# A minibinder interface on an archaeal ASCH domain

The binder covered a patch of β-strands near the N terminus of an ASCH domain-containing protein from a Candidatus Bathyarchaeota archaeon, together with the surrounding loops and helix edges. This surface mixed hydrophobic side chains, accessible backbone and positive charges. All structures and all gains, losses and ties described here were computed, not measured.

Target sequence: MKTLVFSKEYKNKILSGKKTSTLRLKTLLKKGDLVNIIVGGEKIGVAKIIQVKKVTLKELSTSEVIKDGFKSKKQLLKALRKHYPSANLTEQTTLYLITFLLQ

Starting binder, 87 residues: QSLYDRFSPRAQRLIDEAEAEAKRVKRRLGSNAKKPIEDIAERYLMRLIEEYKREIREAGGSSSRYASGKMFVPAEDLLVELVYPLL

Predicted complex (target, then binder):
């Protein structure tokens, strides 16, 4: 079974359903995959991958930002830069928006 | 600074093992190597997670990059980057 890994700060958002997606620069995941959800090194459950959508940061909608667990695109970008400090993230940077459903 | 350089020496050895094993499997199985290589990446991700948990305990639960769990996402990213070209 494949795995999605998160920083421990997202545990409550994921368990409560406030965060149902994640942005990744590259992924091996596909729609229909079952994944272990590991948060802060702890397995908290299993999820099904509902969608893997290639997007740019410019194209992110307000709805997509909220489903990712953020109040604004500005907040999301701040968190994303913290997770990818060596990446040169721009509005044109392509990422994968991975939507998951806890089982 | 490269993503690899951010890992401890013990974690780097696990990453090196994963790359070597994935390359051997690709040479042996060619076009049939996809699932075996994905399984390698998964196994080594779980080993890296356990290594980070051990390193966090050894650091006394401090708020360092190891103690905060900041290396778990980089571990996933690096293993994906390592095996992606082999698929």
């Amino acid at each position: 079974m494949k795995t999605l890994v998160f920083s421990k700060e997202y545990k409550n958002k994921i368990l409560s359903g406030k965060k149902t997606s994640t942005l990744r620069l590259k992924t091996l995941l596909k729609k229909g995959d079952l994944v272990n959800i590991i948060v802060g090194g702890e397995k908290i459950g299993v999820a099904k991958i509902i969608q893997v959508k290639k997007v740019t940061l410019k194209e992110l909608s307000t709805s997509e930002v909220i489903k990712d667990g953020f109040k604004s695109k500005k907040q999301l970008l701040k968190a994303l830069r913290k997770h990818y400090p060596s990446a040169n993230l721009t509005e044109q940077t392509t990422l994968y928006l991975i939507t998951f459903l806890l089982q | 600074q490269s993503l690899y350089d951010r890992f401890s020496p013990r974690a780097q050895r696990l990453i090196d093992e994963a790359e070597a094993e994935a390359k051997r499997v690709k040479r042996r199985l060619g076009s049939n190597a996809k699932k075996p290589i994905e399984d390698i990446a998964e196994r080594y991700l779980m080993r890296l997670i356990e290594e980070y948990k051990r390193e966090i305990r050894e650091a006394g639960g401090s708020s360092s990059r190891y103690a905060s769990g900041k290396m778990f996402v980089p571990a996933e990213d690096l293993l994906v980057e390592l095996v992606y070209p082999l698929l």

Binder helix 3 lay against target Lys2, Thr3, Val5, Ile38 and Gly41, while helix 4 reached from the strand around target Val5 to the loop carrying Lys26 and Leu28. Each candidate was made from the best design so far, called the reference, and compared with it.

## The face of helix 4

The predicted outcome of changing binder Val83 to Met was essentially no change in target engagement. Valine had only grazed target Leu28, and the longer, more flexible methionine found no lasting partner, suggesting that little was at stake. Valine was retained.

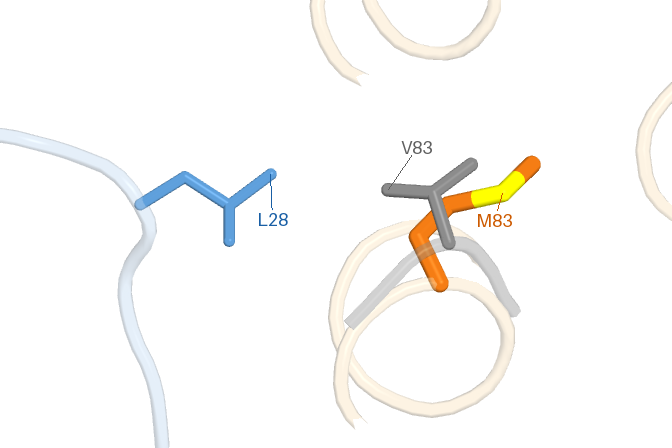
Binder Val83 to Met beside target Leu28, with the old side chain in gray, the new one in orange and the target in blue. The close-ups each come from a single predicted structure, whose polar contacts are dashed; only those that persist from model to model count as bonds in the text.

With Glu38 to Gln, Val73 to Asp, Val80 to Phe and Leu87 to Asn installed, the binder was predicted to be far inferior, and the candidate was dropped. It could not be placed reliably on the target. Val73 had rested on target Val5 and Phe6, Val80 on Lys26 through Leu28, and Leu87 on Leu28, while Glu38 had brushed Lys2. Polar groups or extra bulk may have disrupted this packing, but no single replacement could be blamed.

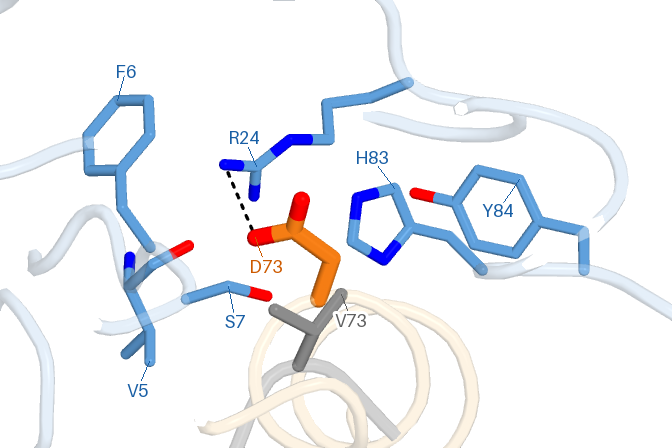
Binder Val73 to Asp near target Val5, Phe6 and His83.

When binder Pro74 to Phe was applied, predicted binding went up. Proline had made no persistent contact, whereas the phenyl ring lay against target Pro85. Aromatic rings pair well with proline, which plausibly explained the gain, although removing a proline might also have eased helix 4. Elsewhere, binder Tyr84 shifted from target Leu28 to Lys26, and Phe72 left target Val5. This candidate became the reference.

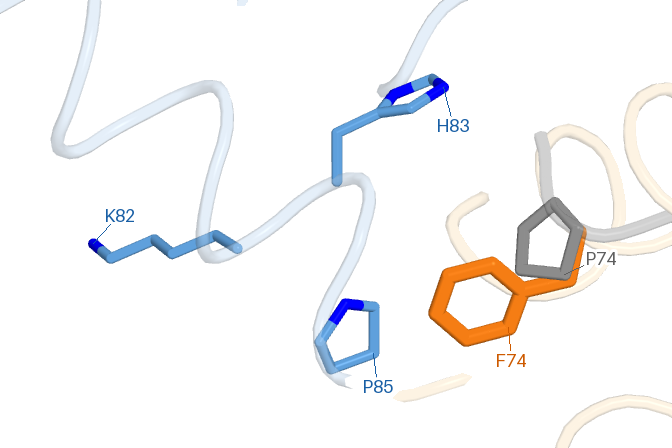
Binder Pro74 to Phe with target Lys82, His83 and Pro85.

The computed outcome of binder Lys53 to Leu, Val73 to Arg, Asp77 to His and Leu87 to Ile was a large loss, and the reference stood. Lys53 had hydrogen-bonded to the backbone of target Gly41, and Asp77 to target His83. Leucine's side chain cannot make such a bond, arginine probably fitted poorly among target Val5, Phe6 and His83, and isoleucine would present a different shape to Leu28. These effects could not be separated, and no dependable bound structure emerged.

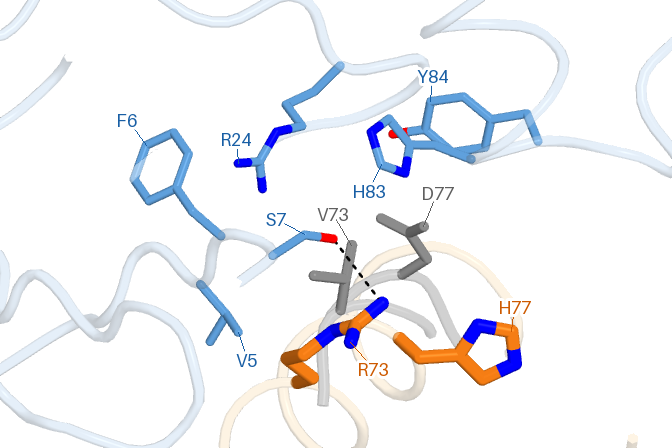
Binder Val73 to Arg and Asp77 to His near target Val5, Phe6, Arg24 and His83.

## Charged positions on helices 3 and 4

Carrying Glu38 to Leu in helix 3, the binder was expected to be inferior, so glutamate stayed. In the reference, Glu38 formed a salt bridge with target Lys2. Leucine instead leaned on target Leu28, a nonpolar contact that apparently did not repay the lost charge pair in this setting.

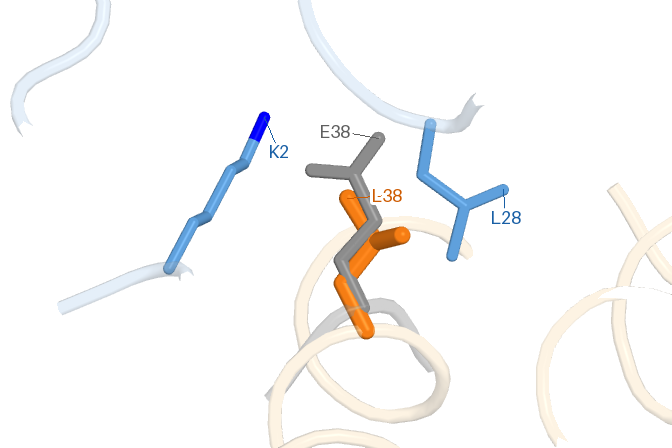
Binder Glu38 to Leu with target Lys2 and Leu28.

When binder Lys34 to Tyr, Val73 to Ala, Glu76 to Asn and Glu81 to Gln were combined, modelled binding fell steeply. The candidate had no convincing placement and was discarded. Tyrosine removed a positive charge near target Lys30, but the set also neutralized Glu76 and Glu81, the salt-bridge partners of target Arg24 and Lys26, and shrank the side chain against Val5 and Phe6. Together these costs probably outweighed any relief from repulsion.

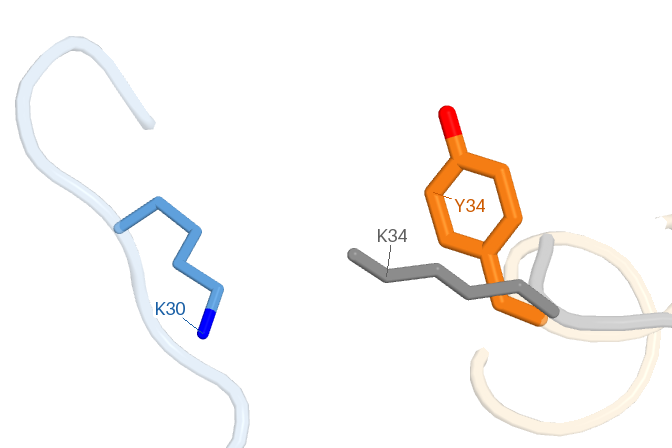
Binder Lys34 to Tyr near target Lys30, with the candidate laid onto the reference pose.

For binder Glu38 to Ala, the predicted result was a large loss of engagement, leaving the reference in place. Alanine gave up the salt bridge to target Lys2 without gaining leucine's contact with Leu28, which may explain the heavier penalty. Binder Lys53 also lost its hold on target Gly41, and Lys34 no longer sat near target Lys30, suggesting a wider shift of helix 3.

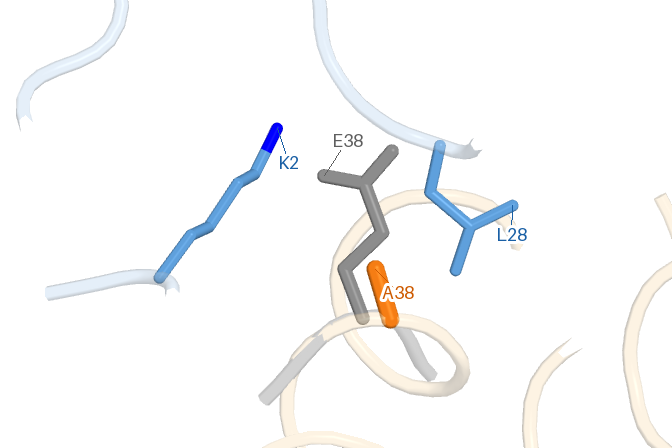
Binder Glu38 to Ala with target Lys2 and Leu28.

With Glu76 to Arg in helix 4, the binder was computed to be much weaker, and the replacement was rejected. Glu76 had lain against target Leu4 and Val5, hydrogen-bonded to the Val5 backbone and paired with Arg24. No reliable complex was obtained with arginine, plausibly because it would face a like charge and could not accept the backbone hydrogen bond.

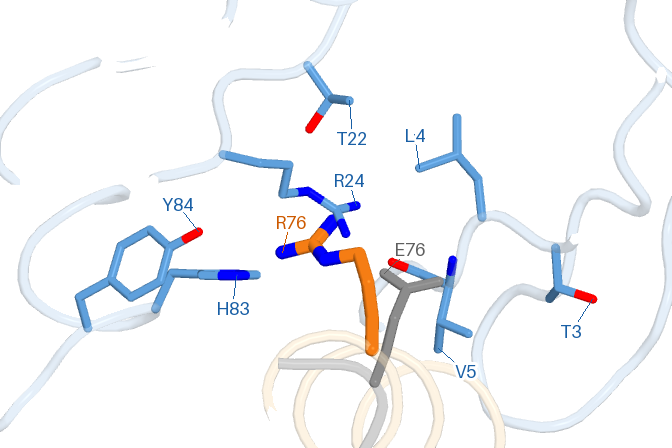
Binder Glu76 to Arg near target Leu4, Val5 and Arg24, overlaid on the reference pose.

## The loops around the interface

Applying binder Phe72 to Tyr, Phe74 to Tyr, Glu81 to Pro and Leu87 to Asp sent predicted binding sharply down, and none was kept. The phenylalanines had covered target Gly40, Gly41 and Pro85, where added hydroxyls might have been awkward. Proline removed the charge paired with target Lys26 and risked bending helix 4, while aspartate replaced a nonpolar partner of Leu28. The bound arrangement was uncertain, as was each replacement's share of the loss.

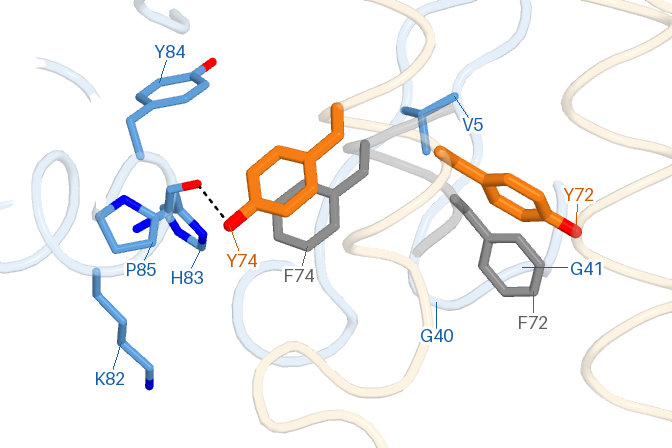
Binder Phe72 to Tyr and Phe74 to Tyr near target Gly40, Gly41 and Pro85.

The modelled outcome of binder Lys34 to Glu, Glu38 to Leu, Val83 to Phe and Tyr84 to Phe was an improvement. Glu34 turned the like-charge encounter with target Lys30 into a salt bridge, and Leu38 traded the Lys2 bridge for packing against target Met1 and Leu28. Phe84 gave up tyrosine's hydrogen bond to target Tyr96 but spread from Lys26 across Thr27 and Leu28, whereas Phe83 touched Leu28 more lightly than valine had. Helix 3 also gained further contacts with target Met1 and the Lys2 backbone. Since Glu38 to Leu alone had been unfavorable, its companions presumably offset or altered its effect, though none could be credited individually. The whole set entered the reference.

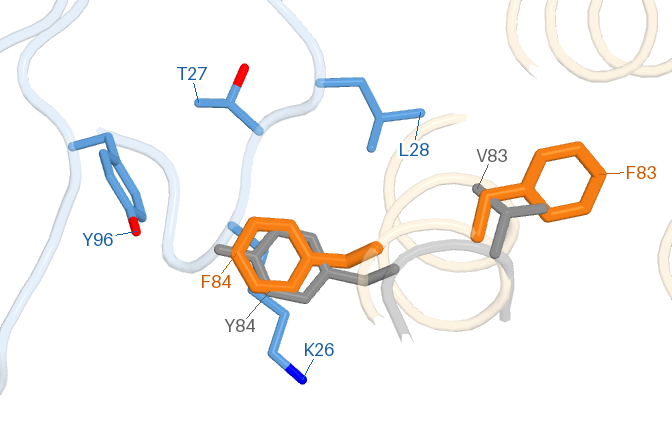
Binder Tyr84 to Phe and Val83 to Phe with target Lys26, Thr27, Leu28 and Tyr96.

With Ala67 to Gly in one of its loops, the binder was predicted to be equivalent, and alanine remained. Alanine had no regular partner, and glycine only skimmed target Lys8. Some helix 3 contacts with target Met1 and Lys2 disappeared at no evident cost.

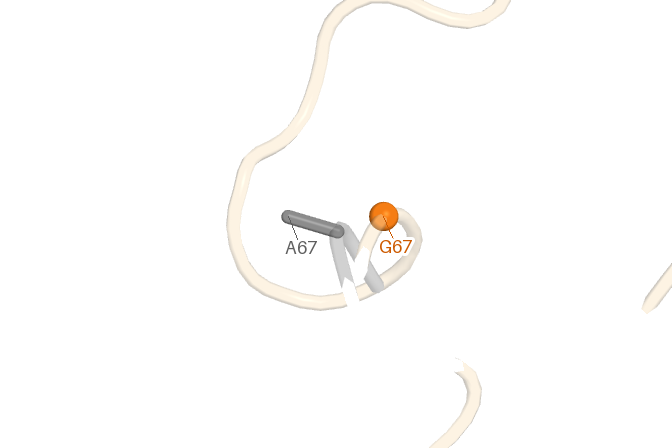
Binder Ala67 to Gly, with no target residue near enough to be drawn.

When binder Leu87 to Glu was introduced, expected binding dropped greatly, so leucine was kept. This terminal residue had nestled against target Leu28, and with glutamate the binder found no well-defined position. A carboxylate probably made a poor substitute at that hydrophobic contact, consistent with the earlier sets containing Asn87 or Asp87.

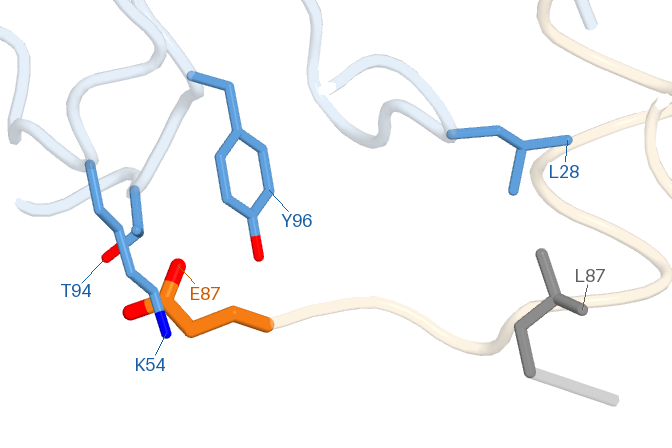
Binder Leu87 to Glu near target Leu28, Lys54 and Tyr96, superimposed on the reference pose.

The computed effect of binder Phe84 to Leu on engagement was negligible, and the reference was unchanged. Leucine lost target Thr27 but still met Lys26 and Leu28, apparently preserving the useful packing. Helix 3 contacts around target Met1 and Lys2 were also rearranged.

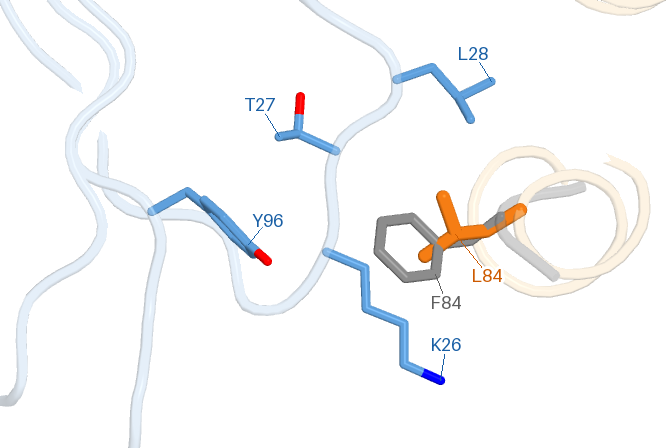
Binder Phe84 to Leu with target Lys26, Thr27, Leu28 and Tyr96.

With Phe84 to Ile installed, the binder was modelled as about equal to the reference, which again stood. Isoleucine likewise reached target Lys26 and Leu28 without Thr27, suggesting that a sizeable nonpolar side chain sufficed here, aromatic or not.

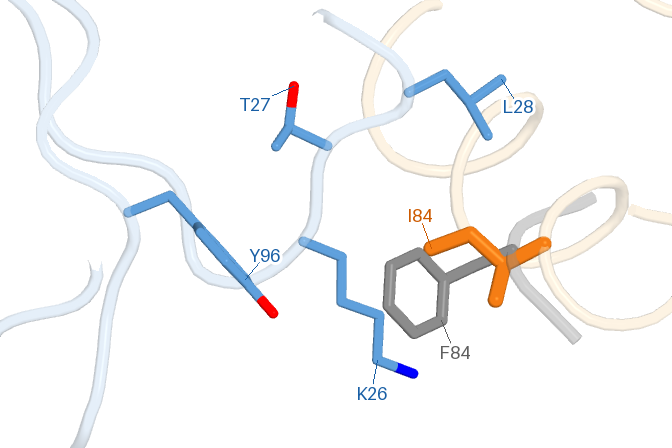
Binder Phe84 to Ile with target Lys26, Thr27, Leu28 and Tyr96.

## Helix 3 and the start of helix 4

When binder Tyr52 to Ile was applied, predicted binding rose, and the candidate became the reference. Neither side chain at this helix 3 position held on to the target, so direct contacts did not explain the gain. A subtle repositioning was possible: binder Glu42 gained contact with target Met1 and a hydrogen bond to the Thr3 backbone, and Val73 reached target Ser7, while other contacts with Met1 and Lys2 lapsed.

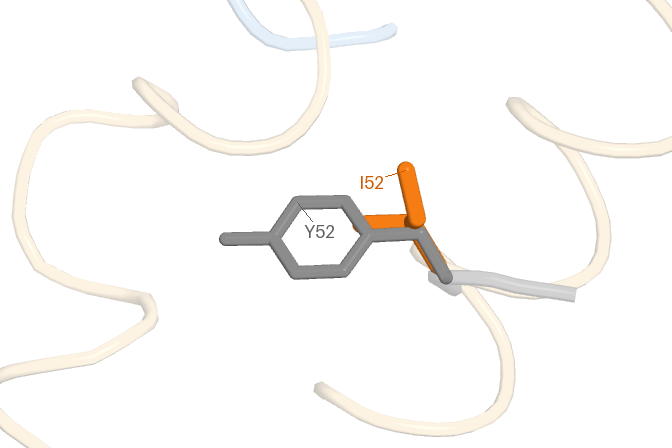
Binder Tyr52 to Ile, with no target residue close enough to appear.

The predicted outcome of binder Phe72 to Ala was a large loss, and phenylalanine was retained. Its ring had lain over target Gly40 and Gly41, whereas alanine made only glancing contact with Val5. Glycines leave backbone open to a broad, flat side chain, which a methyl group probably could not replace. The newly gained contacts with target Ser7 and the Thr3 backbone also vanished.

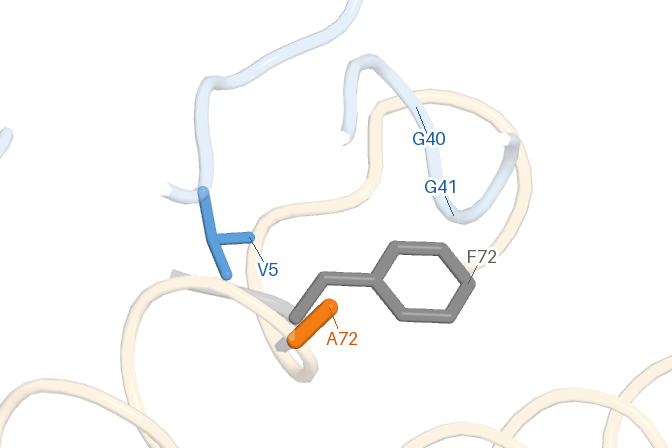
Binder Phe72 to Ala with target Val5, Gly40 and Gly41.

## The interface as a whole

The best design carried Lys34 to Glu, Glu38 to Leu, Tyr52 to Ile, Pro74 to Phe, Val83 to Phe and Tyr84 to Phe. It was predicted to bind far better than the starting binder, with a confidently modelled interface.

Final sequence: QSLYDRFSPRAQRLIDEAEAEAKRVKRRLGSNAEKPILDIAERYLMRLIEEIKREIREAGGSSSRYASGKMFVFAEDLLVELFFPLL

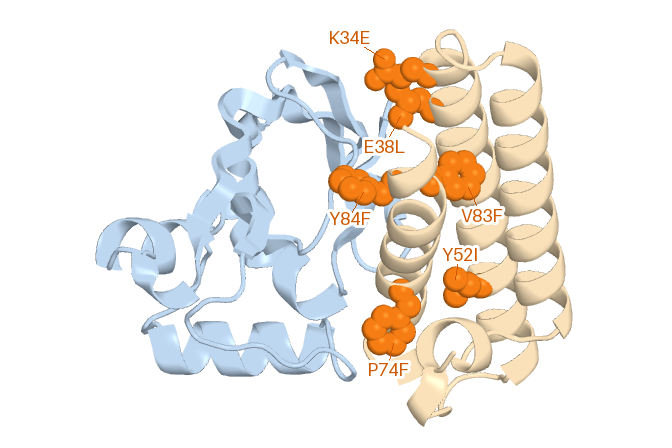
The final complex, with the target in pale blue, the binder in pale orange and side chains differing from the start as orange spheres.

The predictions favored a binder anchored by Glu76 against target Arg24 and the Val5 backbone, Phe72 over target Gly40 and Gly41, Phe74 on target Pro85, and Leu87 on target Leu28. They also favored designs with compact valines at binder positions 73 and 80 and acidic residues at 34, 77 and 81, facing target Lys30, His83 and Lys26, although these positions were varied only in combination. Binder position 84 accepted Phe, Leu or Ile, isoleucine was preferred to tyrosine at 52, and leucine at 38 was favored only as part of a set. The clearest things to avoid were a positive charge at 76, a negative charge at 87, and truncation to alanine at 38 or 72.